User: The target is the Phage-Barnase-EndoU-ColicinE5/D-RelE like nuclease 3 domain-containing protein from the Microgenomates group.

Target sequence: MHLLKGAAKDFFKKNKYVYSPTFRKEKIFLNSKGINHLFYKGSRSGRNLKEVQTRIKLLPRAITLLKLMPIAQEEDFYIQDKVKYKFWAFEGVVKGKKIKVIVRQIGNGNKHFWSVIPSWRKNRFGIVNSRKKLSKT

Starting nanobody, numbered sequentially: QVQLVESGGGLVQPGGRLRLSCAASGFIFRKMDRQWYRQSPGTERELVAAIEGRGGSTDYGDSVKGRFTISRDNAKTTVYLEMNSLKPEDTATYYCSADRFSFEYWGRGTQVTVSS

A model of the two together, with the target as the first chain:
Amino acid sequence: MHLLKGAAKDFFKKNKYVYSPTFRKEKIFLNSKGINHLFYKGSRSGRNLKEVQTRIKLLPRAITLLKLMPIAQEEDFYIQDKVKYKFWAFEGVVKGKKIKVIVRQIGNGNKHFWSVIPSWRKNRFGIVNSRKKLSKT
Amino acid sequence: QVQLVESGGGLVQPGGRLRLSCAASGFIFRKMDRQWYRQSPGTERELVAAIEGRGGSTDYGDSVKGRFTISRDNAKTTVYLEMNSLKPEDTATYYCSADRFSFEYWGRGTQVTVSS
């Protein structure tokens, strides 16, 4: 687990942000919030080693998906202590693998990477029925 | 504050039927995706059935297709698993789960045992 945390931090250092056409080329930041969420499912439990390894390997694909997708497939928000937490989900196939990427915004702050979910897992919706290539633009 | 509680497990003979329920409360998002998983001792947890929060599309594990049906009662935030033609290999602890935008919640599980 220690080596995986180092690898994730190194990736985020080299890829501090990405532009997405969905947000009219606003920066989506890869910051500590996204790193922490790779390893933990909130406060209840950590992810297992194999799951963390898989997610870290998907990070380059997550960046590619965000750069190319013109529309998020889902968005929603909640309000806690008078602060809005907004989420966008992007889904597509990148280099032969279906993935879902989540972007979050807290209040009027910068958008940031929140999560990547592997699409090879039979335990997730959409993986069995989605063979579509990423949109070309 | 989020609670998922499974019920309806028990002992049943091969070829029998069971209906599992999963009552939920406290979700942040209303359109949660919902799933049933199962796990036998010494095995990895596997997906049994899933229903999308948006639009209600369903999917099933290969070993249960045609025998199990997932459904949902939005008024009670309850999901069900109708299990027909039960086999000894269906013996497992069954867990319900819910997720959206990487918020993920699990119930504590209910035991299903299929035995003569």
């Amino acid at each position: 687990m220690h080596l995986l945390k180092g690898a994730a931090k190194d990736f985020f250092k080299k890829n501090k942000y990405v532009y997405s056409p969905t947000f009219r080329k606003e920066k989506i930041f890869l910051n500590s919030k996204g790193i922490n969420h790779l390893f933990y499912k909130g406060s209840r439990s950590g992810r297992n080693l194999k799951e963390v390894q898989t997610r870290i390997k998907l990070l380059p694909r997550a960046i590619t998906l965000l750069k190319l997708m013109p529309i998020a497939q889902e968005e929603d928000f909640y309000i806690q202590d008078k602060v809005k937490y907004k989420f966008w989900a992007f889904e597509g196939v990148v280099k032969g693998k279906k993935i879902k990427v989540i972007v979050r915004q807290i209040g009027n702050g910068n958008k940031h990477f929140w999560s990547v979910i592997p699409s090879w897992r039979k335990n997730r919706f959409g993986i069995v029925n989605s063979r579509k290539k990423l949109s070309k633009t | 504050q989020v609670q998922l509680v499974e019920s309806g497990g028990g002992l049943v003979q091969p070829g029998g039927r069971l209906r599992l329920s999963c009552a939920a409360s406290g979700f942040i998002f209303r359109k949660m995706d919902r799933q049933w998983y199962r796990q036998s001792p010494g095995t990895e947890r596997e997906l049994v059935a899933a229903i999308e929060g948006r639009g209600g599309s369903t999917d099933y594990g290969d070993s249960v297709k045609g025998r199990f049906t997932i459904s949902r009662d939005n008024a009670k935030t309850t999901v069900y698993l109708e299990m027909n033609s039960l086999k000894p290999e269906d013996t497992a602890t069954y867990y319900c789960s819910a997720d959206r935008f990487s918020f993920e919640y699990w119930g504590r599980g209910t035991q299903v045992t299929v035995s003569s």

Model: Every structure and binding outcome here is computed, and none is measured.

User: The binder's Phe29, in CDR1, rests against target Asp76, Phe77, Tyr78 and Phe87, while Glu52, in CDR2, has no steady contact. What's F29L+E52D likely to do to binding?

Model: Likely diminish it. Leu29 keeps all four partners, and Asp52 forms a salt bridge with target Arg124. But the binder shifts, losing Ile28's contact with target Tyr78 and Phe101's with target Trp88, which may outweigh the new bridge.

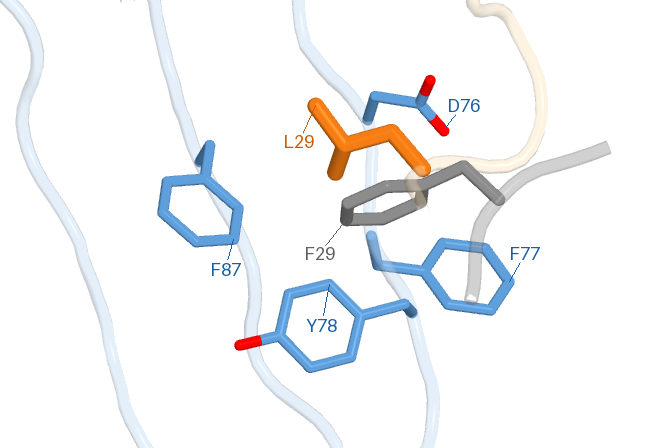
F29L beside target Asp76, Phe77, Tyr78 and Phe87, with the old side chain gray, the new one orange and target residues blue. Throughout, dashed lines are the polar contacts of just the one model drawn; the text goes by what most predictions agree on, which may be fewer bonds.

User: I'm thinking about F29D+F101L. The binder's Phe101, in CDR3, nestles among target Glu74, Glu75, Asp76, Phe87, Trp88, Ala89 and Ile102. Worth it?

Model: Probably not; binding is predicted to fall sharply, and no reliable pose emerges. Aspartate could bring a negative charge near target Asp76 while leucine underfills Phe101's pocket, but the two effects can't be separated.

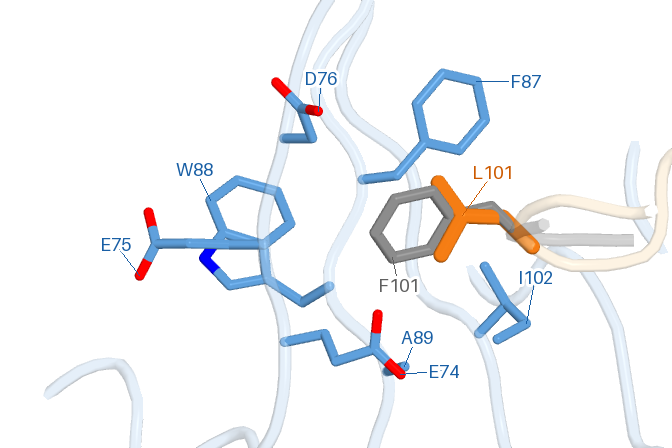
F101L laid onto the earlier pose, among target Glu74, Asp76, Phe87, Trp88 and Ile102.

User: Comment on whether F29M+A50R favours or disfavours binding. It replaces the same Phe29, plus CDR2's Ala50, which has no lasting target contact.

Model: It strongly disfavours binding in the prediction. The binder can't be placed with confidence, so no contacts explain the result, though a long, charged arginine may be hard to fit where alanine sat.

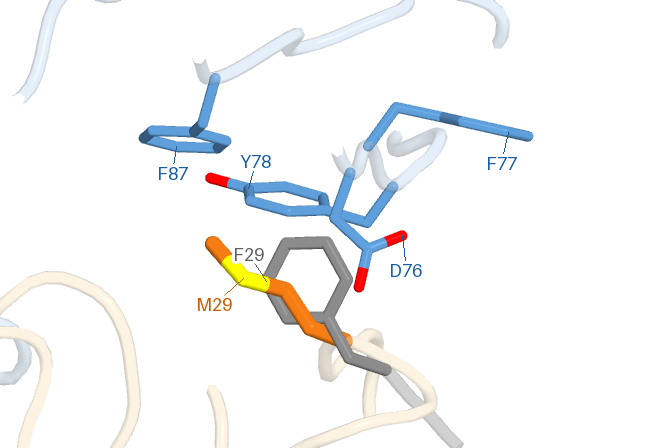
F29M near target Asp76, Phe77, Tyr78 and Phe87.

User: The binder's Arg54, in CDR2, hydrogen-bonds to the backbone of target Gln73 and leans on Glu74. Is binding better after F29L+E52D+R54S, or not?

Model: Not. It's predicted to be worse. Ser54 has no stable partner, and Asp52 only lies against target Phe125. The pose shifts, and the binder's Ile28 and Phe101 lose the same contacts as with F29L+E52D, so the serine needn't be the cause.

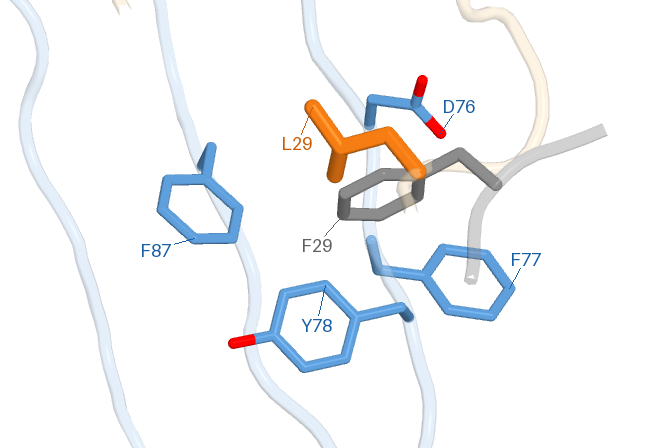
F29L within this triple edit, beside target Asp76, Phe77, Tyr78 and Phe87.

User: The binder's Phe103, in CDR3, sits against target Tyr78 and Phe87, as Phe29 does. Does F29L+F103L weaken binding?

Model: No, predicted binding looks unaffected. Leu29 keeps target Phe77 and Tyr78, and Leu103 keeps Phe87. In the shifted pose, the binder's Phe101 gains a backbone hydrogen bond to target Trp114 and its Arg54 a salt bridge to target Glu74, perhaps offsetting the lost packing. The starting design remains the incumbent.

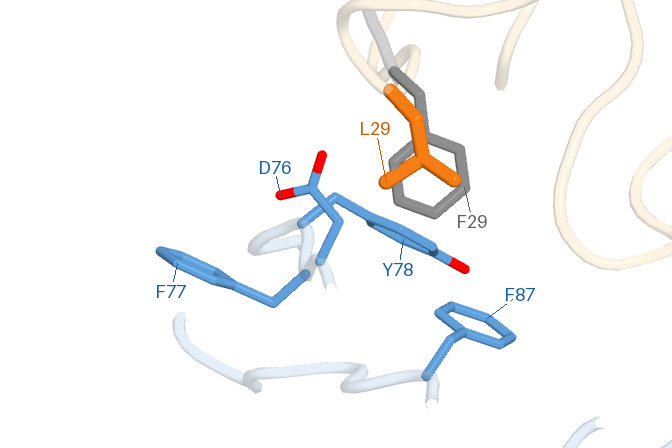
F29L, here combined with F103L, near target Asp76, Phe77, Tyr78 and Phe87.

User: Neither Asp33, in CDR1, nor Glu52 touches the target consistently. Would D33T+E52N strengthen the binder's grip?

Model: No, it weakens the modelled grip. Thr33 finds no partner, while Asn52 hydrogen-bonds to the backbone of target Phe125. The binder's Arg54 trades its bond to target Gln73 for a salt bridge with Glu74. These contacts don't explain the decline.

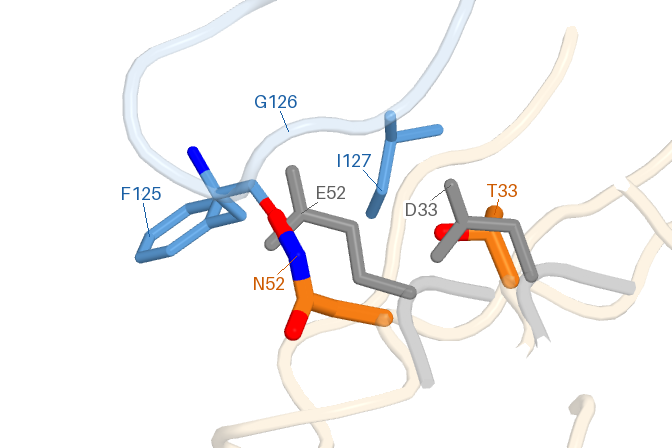
D33T and E52N, shown with target Phe125, Gly126 and Ile127.

User: Like Glu52, the binder's Tyr105 in CDR3 has no steady target contact. What's E52V+Y105D likely to do to binding?

Model: Likely diminish it. The pose moves, Val52 only grazes target Arg121, and Asp105 stays unpaired. The contacts offer no clear reason.

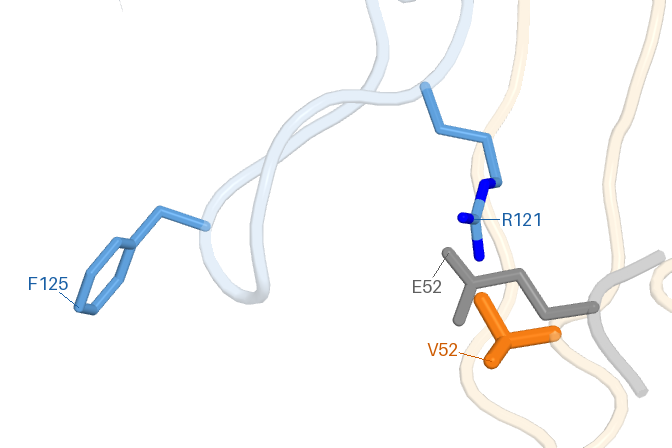
E52V with target Arg121 and Phe125.

User: I'm thinking about F27V+F29L+S102D. The binder's Phe27, in CDR1, has no settled contact, Phe29 has its four partners, and Ser102, in CDR3, hydrogen-bonds to target Ser115. Worth it?

Model: Probably, yes. A gain in binding is predicted, and this variant becomes the incumbent. Asp102 keeps the Ser115 bond, meets target His37 and Ile117, and forms salt bridges with Arg47 and Arg55. Val27 reaches target Tyr78, and Leu29 retains all four partners. An acid meeting a basic patch is a plausible reason, though no edit is isolated.

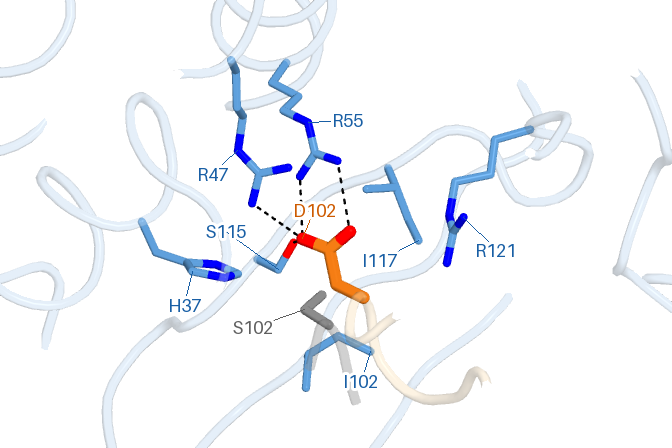
S102D among target His37, Arg47, Arg55, Ser115, Ile117 and Arg121.

User: In the incumbent, Val27 touches target Tyr78, and Arg54 touches target Glu74. Comment on whether V27F+R54S favours or disfavours binding.

Model: It is predicted to do neither, so the incumbent stays. Phe27 spreads across target Tyr78, Ile79 and Gln80, while Ser54 loses touch. Either the effects cancel or neither matters much here.

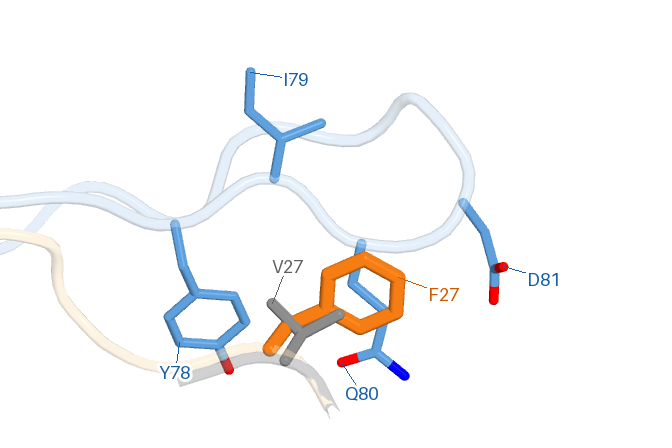
V27F alongside target Tyr78, Ile79, Gln80 and Asp81.

User: The binder's Lys31, in CDR1, lies against target Asp76 and hydrogen-bonds to it through the backbone. Gly53, in CDR2, has no regular contact. Is binding better after K31H+G53W, or not?

Model: Better, yes, by prediction, and both edits join the incumbent. His31 merely brushes Asp76, but Trp53 settles against target Glu74 as Arg54 leaves it. The binder's Glu104 also gains a salt bridge to target Lys41. The broad indole may cover surface that glycine can't, though the two edits aren't separated.

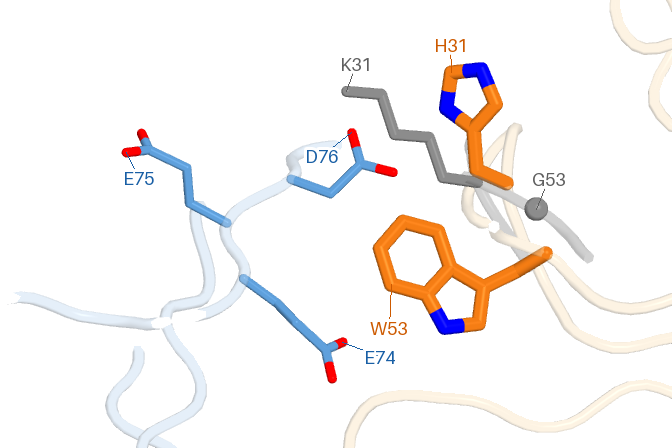
K31H and G53W beside target Glu74, Glu75 and Asp76.

User: The binder's Leu29 now contacts target Asp76, Phe77 and Tyr78, and its Phe103 contacts target Tyr78 and Phe87. Does L29F+F103L weaken binding?

Model: Yes, it's predicted to. Phe29 adds target Phe87, Leu103 trades Tyr78 for Trp114, and the binder's Phe101 and Asp102 gain backbone hydrogen bonds. The contacts don't account for the drop, though the shifted pose might suit the rest of the interface less well.

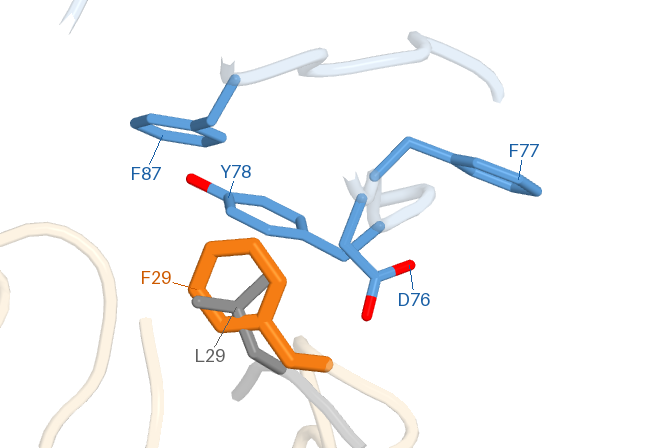
L29F against target Asp76, Phe77, Tyr78 and Phe87.

User: The binder's Glu52 still has no steady partner, and Phe103 still lies on target Tyr78 and Phe87. Would E52D+F103L strengthen the grip?

Model: Yes, it strengthens predicted binding, and this becomes the incumbent. Asp52 stays unpaired, while Leu103 fits against target Phe87 and Trp114. As the pose adjusts, the binder's Trp53 hydrogen-bonds to target Glu74, and its Phe101 backbone to target Trp114. Leucine may let CDR3 sit closer, but both edits also appear in weaker variants, so context seems to matter.

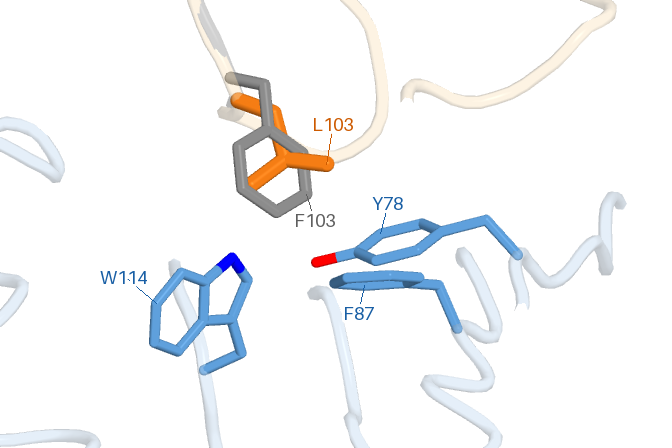
F103L with target Tyr78, Phe87 and Trp114.

User: The binder's Trp53 holds target Glu74, Phe101 fills its pocket, and Thr58, in CDR2, makes no steady contact. What's W53H+T58D+F101W likely to do to binding?

Model: Likely diminish it. His53 scarcely reaches Glu74, and Asp58 finds nothing. Trp101 picks up target Tyr78 but loses Glu74, Glu75, Trp88, Ala89 and Ile102. Tryptophan may be too large for the pocket, and the lost bond from binder position 53 could also contribute.

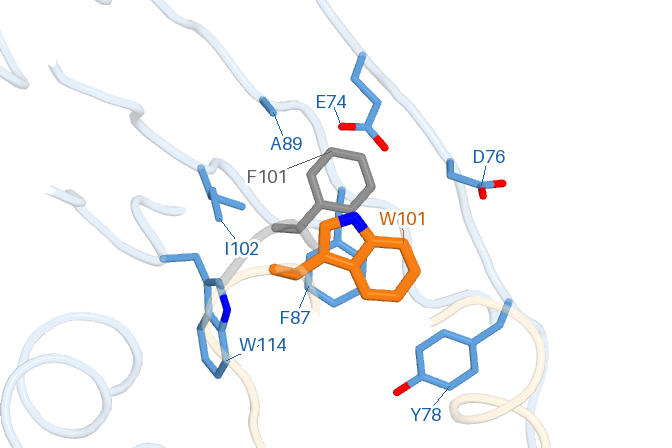
F101W near target Asp76, Tyr78, Phe87, Ala89, Ile102 and Trp114.

User: I'm thinking about I28H+F101Y. The binder's Ile28, in CDR1, only skims target Tyr78, while Phe101 is surrounded by its pocket. Worth it?

Model: Probably not; binding is predicted to fall steeply. His28 makes a backbone-to-backbone hydrogen bond with target Ile79, but Tyr101 loses target Glu74, Glu75 and Trp88, and the binder's Leu29 loses all three partners. The hydroxyl may fit the pocket poorly, or His28 may pull CDR1 out of place.

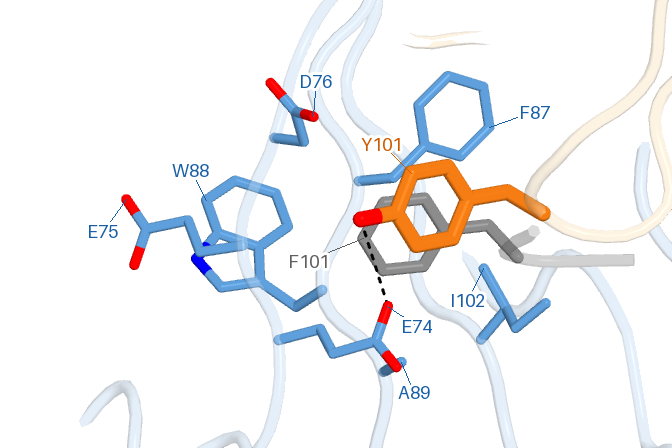
F101Y among target Glu74, Glu75, Asp76, Phe87, Trp88, Ala89 and Ile102.

User: The binder's Val27 touches target Tyr78, and its Leu29 spans target Asp76, Phe77 and Tyr78. Comment on whether V27F+L29P favours or disfavours binding.

Model: It heavily disfavours modelled binding. Pro29 keeps only Tyr78, Phe27 moves to target Gln80, and the binder's Phe101 loses target Trp88. Since V27F appears in an earlier neutral variant, proline is the likelier cause: it is shorter than leucine and constrains the loop.

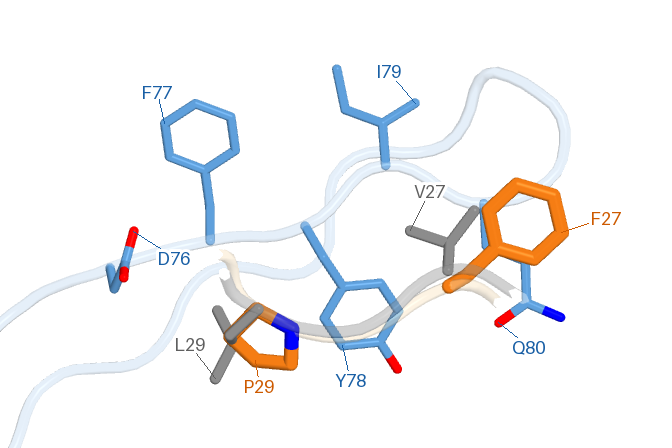
V27F and L29P along target Asp76, Phe77, Tyr78, Ile79 and Gln80.

User: The binder's His31 lightly touches target Asp76. Its Asp102 hydrogen-bonds to target His37 and Ser115 and forms salt bridges with Arg47, Arg55 and Arg121. Is binding better after H31R+D102A, or not?

Model: Not. It's predicted to be far worse. Arg31 gains a salt bridge with Asp76, but Ala102 keeps only the backbone bond to His37, and the binder's Val27 and Leu29 lose contacts. Leaving the arginine cluster without its acid probably matters most, though Arg31 may also disturb CDR1.

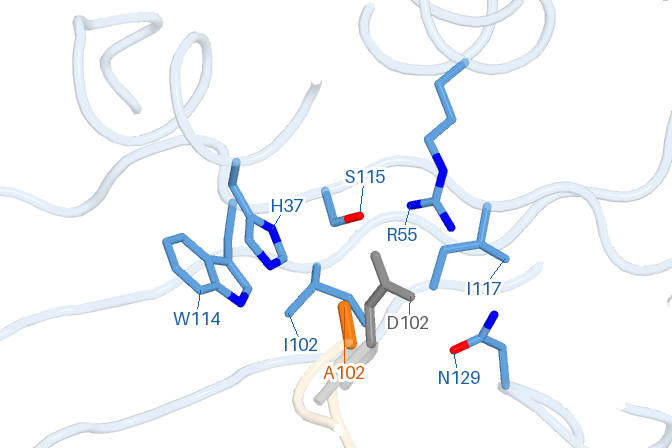
D102A with target His37, Arg55, Trp114, Ser115, Ile117 and Asn129.

User: The binder's Leu29 lies along target Asp76, Phe77 and Tyr78, and Ala50 has no lasting contact. Does L29M+A50L weaken binding?

Model: Yes, it does in the prediction. Neither new side chain holds the target. The pose shifts, the binder's Trp53 stops resting on target Glu74, and its Phe101 loses target Glu75 and Trp88. Both variants with methionine at 29 also enlarge Ala50, so either change could be responsible.

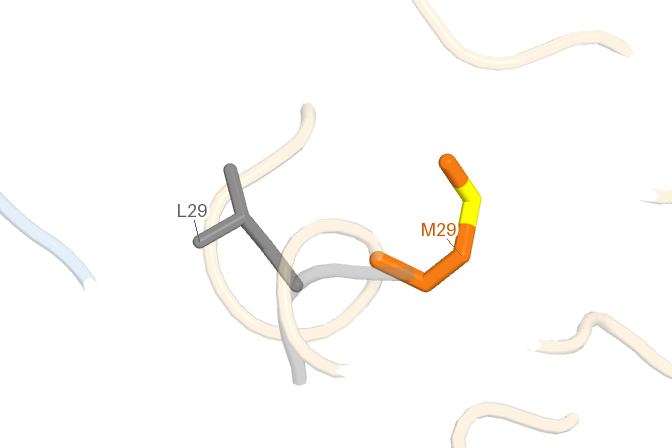
L29M, with the old binder laid onto the new pose and no target residue near enough to draw.

User: In CDR1, Val27 rests on target Tyr78, Ile28 just reaches it, and His31 grazes target Asp76. Would V27F+I28L+H31N strengthen the grip?

Model: No, the computed grip weakens. Phe27 touches Tyr78 and target Gln80, Leu28 has no steady partner, and Asn31 remains marginal. The binder's Phe101 loses target Trp88, but that also happens in an improved variant, so the reason is unclear.

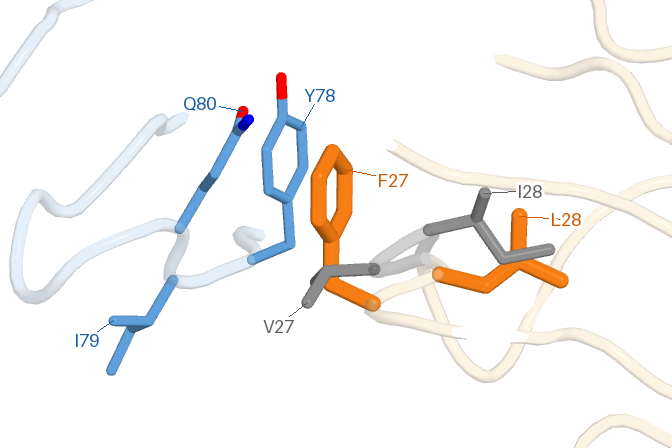
V27F and I28L beside target Tyr78, Ile79 and Gln80.

User: Which design comes out best, and what does this target want?

Model: The incumbent, carrying F27V+F29L+K31H+E52D+G53W+S102D+F103L, is predicted to bind far better than the start, with a confidently modelled interface.

Final sequence: QVQLVESGGGLVQPGGRLRLSCAASGVILRHMDRQWYRQSPGTERELVAAIDWRGGSTDYGDSVKGRFTISRDNAKTTVYLEMNSLKPEDTATYYCSADRFDLEYWGRGTQVTVSS

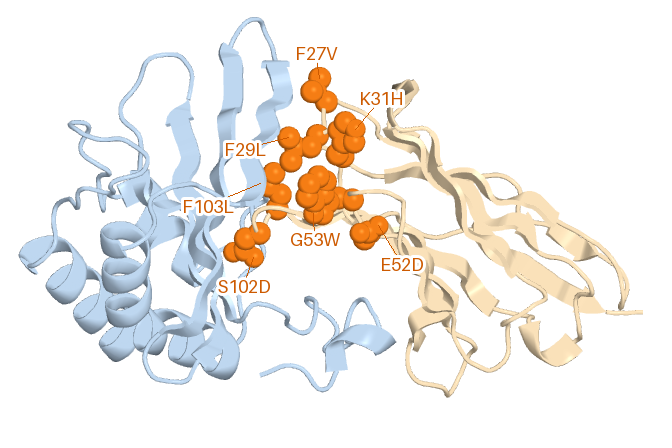
The final complex, with the target pale blue, the binder pale orange and side chains that differ from the start as orange spheres.

The predictions favour a binder anchored by CDR3. Its Arg100 pairs with target Glu74 and Asp76, and its Phe101 fills the pocket around target Phe87, Trp88, Ala89 and Ile102. An aspartate at binder position 102 meets target Arg47, Arg55 and Arg121, while Leu103 fits against target Phe87 and Trp114.

Around that core, they favour the binder's aliphatic Val27 and Leu29 near target Tyr78, and a large, hydrogen-bonding Trp53 at target Glu74. The binder's framework helps too, with Tyr37 on target Ile127, and Arg45 and Trp106 on target Phe125.

They disfavour binder variants that replace Phe101, remove the charge at 102, enlarge Ala50, or put aspartate, proline or methionine at 29. Each of these comes with other edits, so the blame is inferred. New contacts at the rim don't reliably improve predicted binding, especially when the core loses its own.